# Minibinder substitutions against a TrmB domain protein

The target is the transcription regulator TrmB N-terminal domain-containing protein from Candidatus Bathyarchaeota archaeon.

Target sequence: MSLERIVKAIMSMNLSENDAQVYIFLALNGPHRAREISRRMDLYKGQLYRSLRNLRDKDIALATDHSPAVFSVIPFEKVLDMLVEIRKEQESAIRDAKEELLSSWQKVIKRNSKNN

Starting binder: SLARRIIRKLRRIERELEDILDEFEDIVEEIEELSEEEEDEIDEFYEEIVRPITAAIKRIRRIIRLL

In silico complex, binder last:
Amino acid sequence: MSLERIVKAIMSMNLSENDAQVYIFLALNGPHRAREISRRMDLYKGQLYRSLRNLRDKDIALATDHSPAVFSVIPFEKVLDMLVEIRKEQESAIRDAKEELLSSWQKVIKRNSKNN
Amino acid sequence: SLARRIIRKLRRIERELEDILDEFEDIVEEIEELSEEEEDEIDEFYEEIVRPITAAIKRIRRIIRLL
Repeated sequence: MSLERIVKAIMSMNLSENDAQVYIFLALNGPHRAREISRRMDLYKGQLYRSLRNLRDKDIALATDHSPAVFSVIPFEKVLDMLVEIRKEQESAIRDAKEELLSSWQKVIKRNSKNN
Repeated sequence: SLARRIIRKLRRIERELEDILDEFEDIVEEIEELSEEEEDEIDEFYEEIVRPITAAIKRIRRIIRLL
């Protein structure tokens, strides 16, 4: 029930610890401009942009269309919903690929046993 | 298969676009000691670059899922 568990949950979405910290900052403090985020978190601008891009790529962070852009994040409950969906997709992909992967593996075993 | 060849090419393009964004972020990281106005101008410029490239990457990923 600690912040560490929250950070780990976010990172399990193929996000870095910095990405998780940027998310948490925006979730706790509301929408901010990039300059405000980098100054309050003491982050270099490039590091911040990488994190914002990673979060936007997953539709966790949003930027306004106007200048200056203001960044916000979706509620944590929705992030957890996304994590559940990611796990469901991974399970489905493995199930769909299972017969093909096993078939390919059988060919590997057959080639190896014949050469031996 | 044709589908596997197309997916490989699309993933290569996706990586190249991600590499371009990484390079922009590296360049921005090298910039130091800016006035607030200069910093705001760079923030706006970066947003103008990242938005279309990120959109293109997302579309490529969508096509890959359909294949």

All structures and effects here are computational: a prediction, not an assay, decides each outcome.

## Aspartate 26 to asparagine, lysine 58 to tyrosine

With both substitutions, the binder is predicted to perform like the starting design, which remains the baseline. On the first helix, Asn26 replaces a salt bridge to target Arg50 with a hydrogen bond. On the second, Tyr58 rests against target Arg56, giving up lysine's contacts with that residue's backbone, Asp57 and Asp59. Neither charge seems essential, although new contacts from binder Glu32 may compensate.

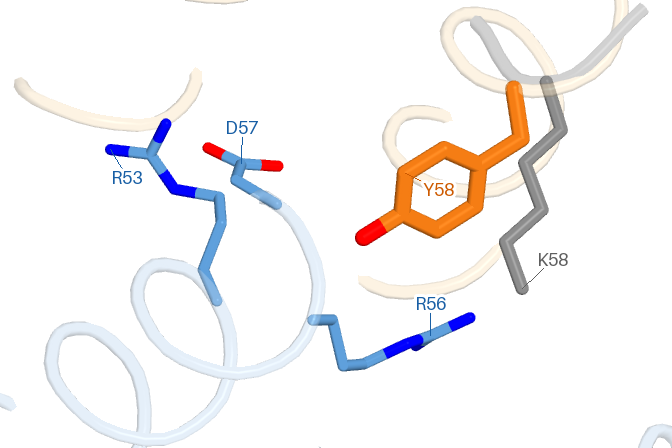
Lysine 58 (gray) to tyrosine (orange) beside target Arg53, Arg56 and Asp57 (blue), with the old binder overlaid on the new pose. The close-ups each come from a single predicted structure, whose polar contacts are dashed; the description keeps to bonds found in a majority of the models.

## Aspartate 26 to glutamine, tyrosine 46 to serine

Introducing this pair is expected to lower binding sharply. In the baseline, binder Asp26 pairs with target Arg50 and binder Tyr46 lies against target Tyr49; the mutant cannot be placed reliably. Losing the aromatic contact is a plausible cause, but the two substitutions cannot be separated.

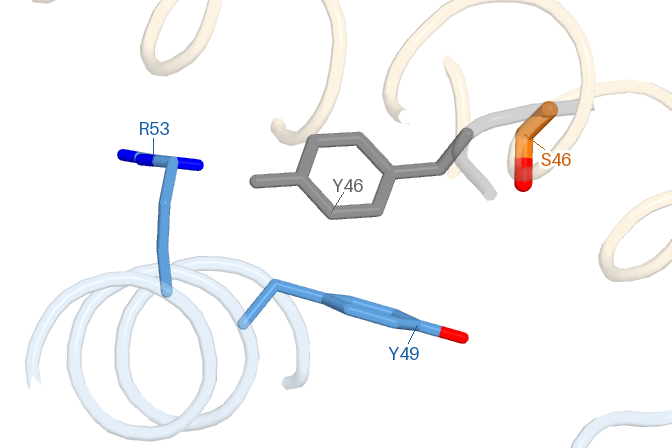
Tyrosine 46 to serine, with target Tyr49 and Arg53.

## Glutamate 18 to leucine

In a word, the prediction for leucine here is worse. Binder Glu18 only grazes target Arg53, and the mutant's pose is uncertain, so contacts explain little. The acid may contribute longer-range attraction to this basic surface.

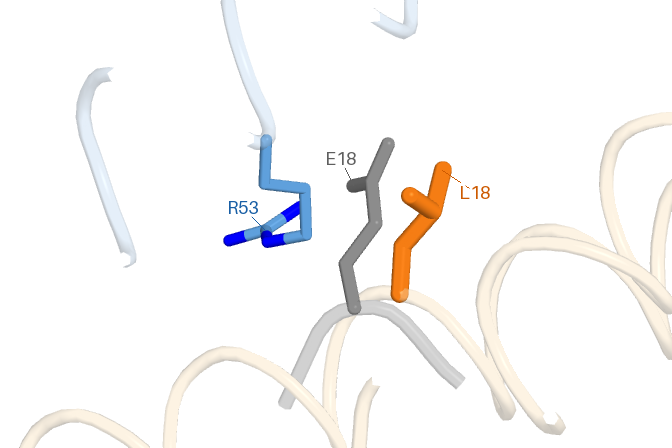
Glutamate 18 to leucine, with target Arg53.

## Arginine 61 to histidine

The histidine mutant underperforms the baseline in the prediction. Binder Arg61 forms a salt bridge with target Asp57, whereas the mutant yields no dependable arrangement. Histidine, shorter and mostly uncharged, probably complements that acid less well.

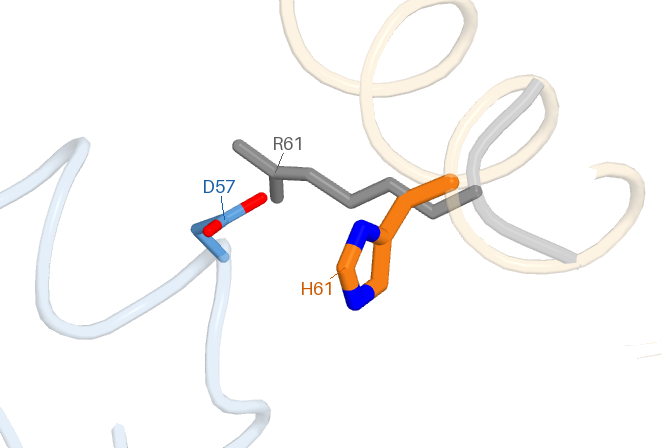
Arginine 61 to histidine near target Asp57, with the mutant overlaid on the earlier pose.

## Glutamate 29 to leucine

Placing leucine at position 29 lowers predicted binding. Binder Glu29 touches target Tyr44 and Gly46 and pairs with target Arg50. The mutant's placement is unclear, but a side chain unable to hydrogen-bond may be a poor match for this polar spot.

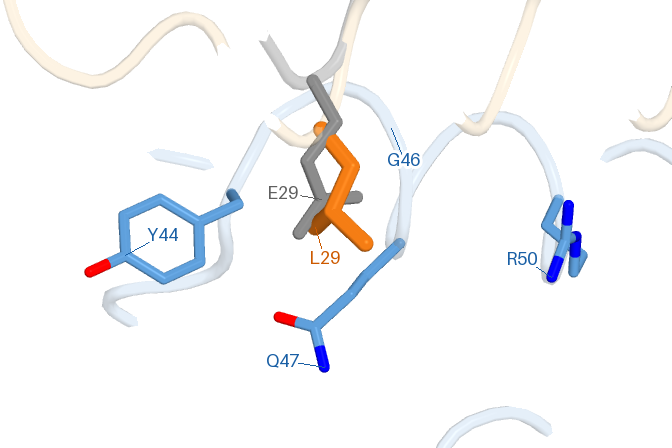
Glutamate 29 to leucine, with target Tyr44, Gly46, Gln47 and Arg50.

## Isoleucine 49 to leucine

The computed verdict on this swap is better, and binder Leu49 joins the baseline. Neither side chain holds a lasting contact with the target. Elsewhere on the second helix, binder Glu39 gains a hydrogen bond to target Ser38, while binder Ile42 and Asp43 settle against target Tyr49 and Lys45, respectively. The benefit looks indirect, perhaps reflecting leucine's greater helix preference or altered internal packing.

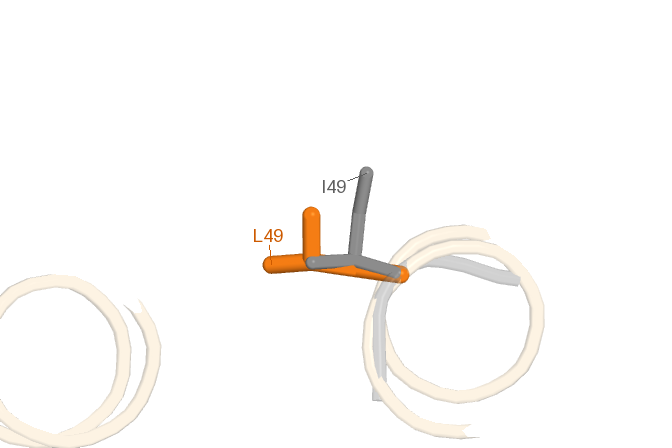
Isoleucine 49 to leucine, with no target residue near enough to show.

## Alanine 56 to proline

With proline at 56, the modelled binder falls far below the baseline. Binder Ala56 has no persistent target contact to lose, yet the mutant cannot be positioned with confidence. Proline lacks a backbone amide hydrogen and probably disrupts the second helix.

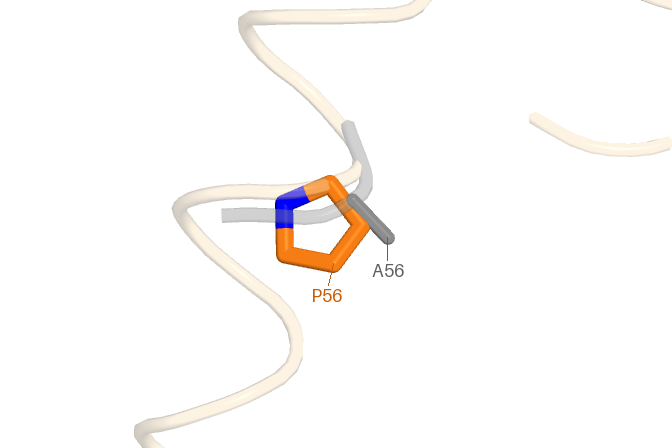
Alanine 56 to proline, with the mutant overlaid on the earlier pose and no target residue nearby.

## Glutamate 39 to histidine

Introducing histidine at 39 is predicted to weaken binding greatly. Binder Glu39 bridges to target Arg39 and Lys45, hydrogen-bonds to target Ser38 and leans on target Arg35. Histidine sustains none of this, and binder Asp40 also loses its salt bridge to target Arg33. This basic cluster appears to need a carboxylate.

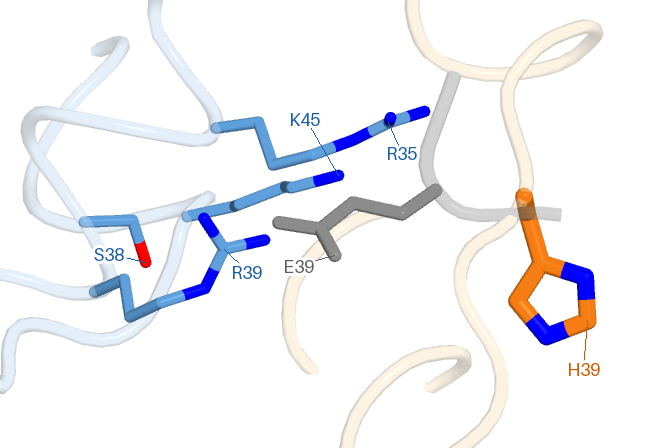
Glutamate 39 to histidine, with target Arg35, Ser38, Arg39 and Lys45.

## Arginine 61 to lysine

Lysine at 61 is best summed up as neutral in the prediction, so arginine stays. The salt bridge to target Asp57 disappears without a stable replacement. Given the histidine result, a long, positively charged side chain may matter more than a fixed ion pair.

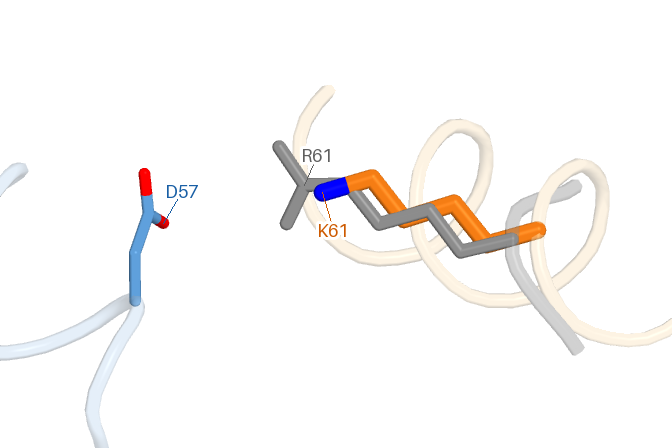
Arginine 61 to lysine, with target Asp57.

## Glutamate 25 to proline

The Pro25 mutant is computed to trail the baseline. Binder Glu25 lies against target Tyr49 and Arg50 and pairs with target Arg53; proline instead touches target Lys45 and Tyr49. Binder Asp26 and Val28 lose contacts too, suggesting that a distorted first helix compounds the missing charge.

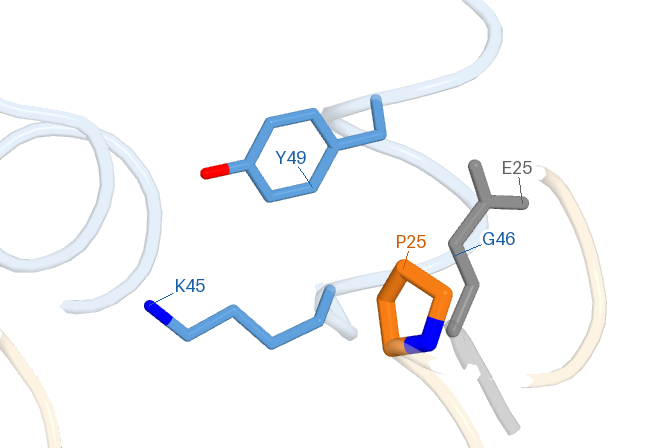
Glutamate 25 to proline near target Lys45, Gly46 and Tyr49, with the old binder overlaid on the new pose.

## Aspartate 26 to glutamate, glutamate 33 to aspartate

Making these two substitutions raises predicted binding, and both enter the baseline. Position 26 gives up its salt bridge to target Arg50, while loop position 33 has no consistent target contact before or after. Binder Glu36 and Asp40 gain packing against target Arg35, and binder Asp43 against target Ala34, though some earlier gains lapse. The binder may sit slightly differently, but neither substitution can be credited alone.

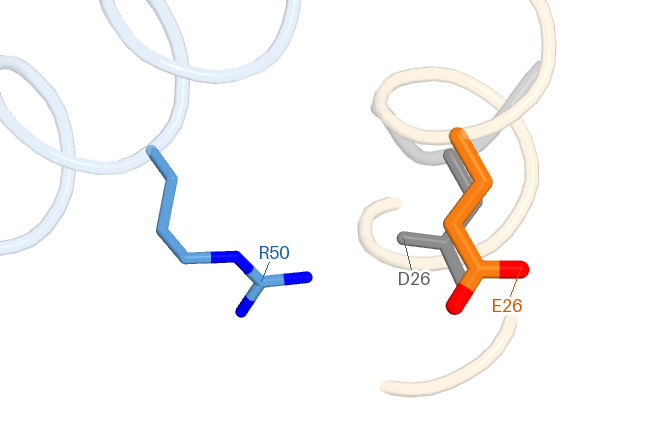
Aspartate 26 to glutamate, with target Arg50.

## Glutamate 29 to lysine

The modelled effect of this charge reversal is neutral, and it is not kept. In the current baseline, binder Glu29 only brushes target Tyr44, Gly46 and Gln47, and lysine rests on that glycine. Negative charge therefore seems dispensable here.

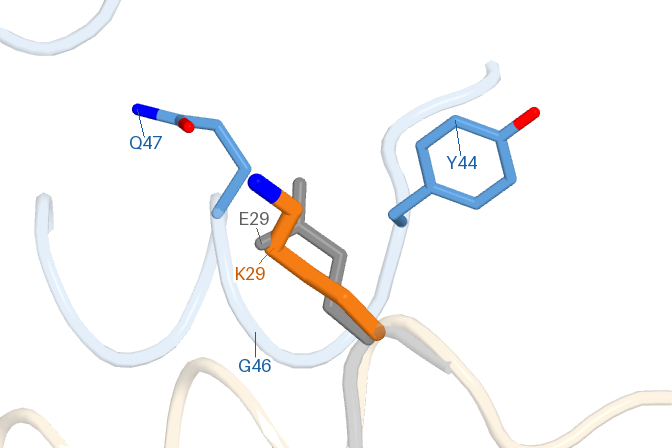
Glutamate 29 to lysine, with target Tyr44, Gly46 and Gln47.

## Aspartate 43 to leucine

With leucine at 43, the binder is predicted to do far worse than the baseline. Binder Asp43 sits against target Ala34, forms a salt bridge with target Lys45, and hydrogen-bonds to the target's Tyr49 and Arg35 backbone. Leucine's side chain can make none of those polar bonds, which may be why no trustworthy pose emerges.

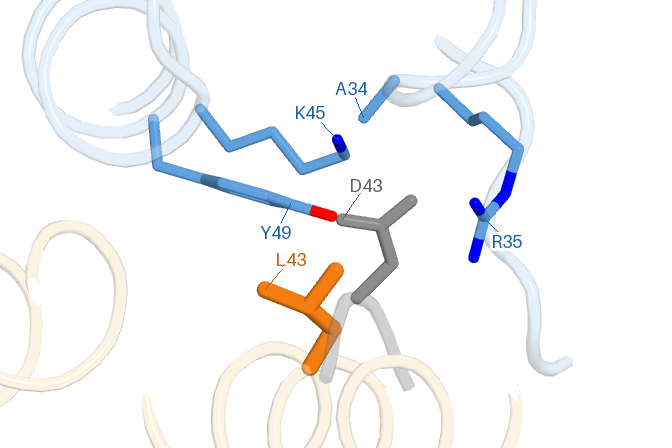
Aspartate 43 to leucine, with target Ala34, Arg35, Lys45 and Tyr49.

## Glutamate 29 to asparagine

Introducing asparagine at 29 is expected to strengthen binding, and it is carried forward. Glutamate's glancing contacts give way to hydrogen bonds with the backbone of target Gly46 and Gln47, and binder Glu25 now also meets the glycine. With leucine worse and lysine neutral, the likely advantage is a short amide suited to exposed backbone.

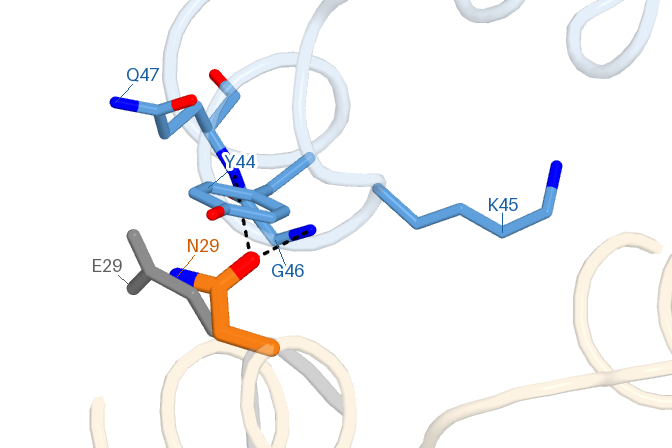
Glutamate 29 to asparagine, with target Tyr44, Lys45, Gly46 and Gln47.

## Aspartate 43 to asparagine

In short, the prediction for asparagine at 43 is much worse. It still touches target Ala34 and hydrogen-bonds to target Tyr49, but loses the salt bridge to target Lys45 and the bond to the target's Arg35 backbone. Because the shape hardly changes, charge is probably decisive.

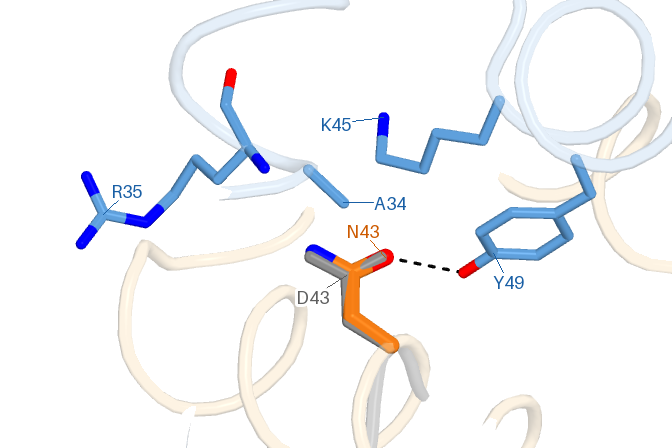
Aspartate 43 to asparagine, with target Ala34, Arg35, Lys45 and Tyr49.

## Isoleucine 42 to leucine, aspartate 43 to glutamine

This double mutant is computed to fall well short of the baseline. Binder position 42 shifts from target Tyr49 to target Lys45. Binder Gln43 reaches target Phe71, but positions 43 and 39 both lose their salt bridges to that lysine. This fits a need for aspartate at 43, although Leu42 may share the blame.

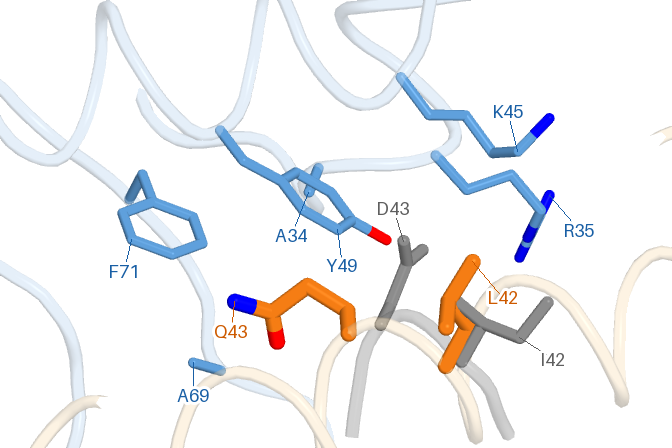
Isoleucine 42 to leucine and aspartate 43 to glutamine, with target Ala34, Arg35, Lys45, Tyr49, Ala69 and Phe71.

## The final design and what the target favors

The best design carries Glu26, Asn29, Asp33 and Leu49. It is predicted to bind far better than the start, with a confidently modelled interface.

Final binder: SLARRIIRKLRRIERELEDILDEFEEIVNEIEDLSEEEEDEIDEFYEELVRPITAAIKRIRRIIRLL

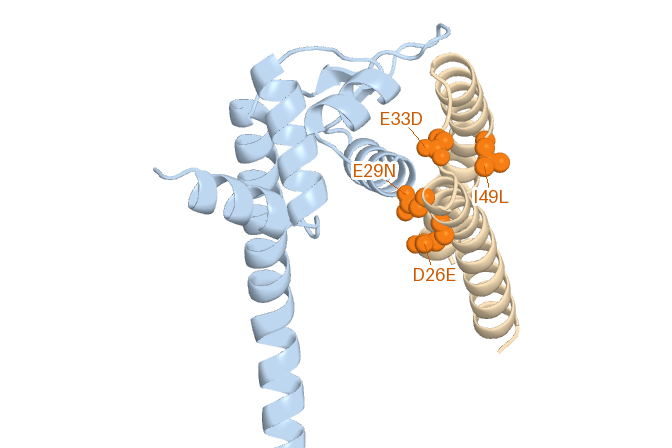
The final complex, with the target pale blue, the binder pale orange and the changed side chains as orange spheres.

The predictions favor an acidic second helix facing target Arg33, Arg35, Arg39 and Lys45. Binder Glu39 and Asp43 are the best-supported anchors, flanked by Glu36 and Asp40. Binder Val28, Ile42 and Tyr46 give target Tyr49 a hydrophobic surround, though none is tested alone. On the first helix, the models favor Glu25 near target Arg50 and Arg53, and a short amide at 29 beside target Gly46 and Gln47. Binder position 61 does best with arginine or lysine.

Away from direct contacts, the predictions support keeping binder Leu49 and the Glu26 and Asp33 pair. They disfavor removing the charge at 39 or 43, replacing polar residues at 18 or 29 with leucine, and putting proline in either helix.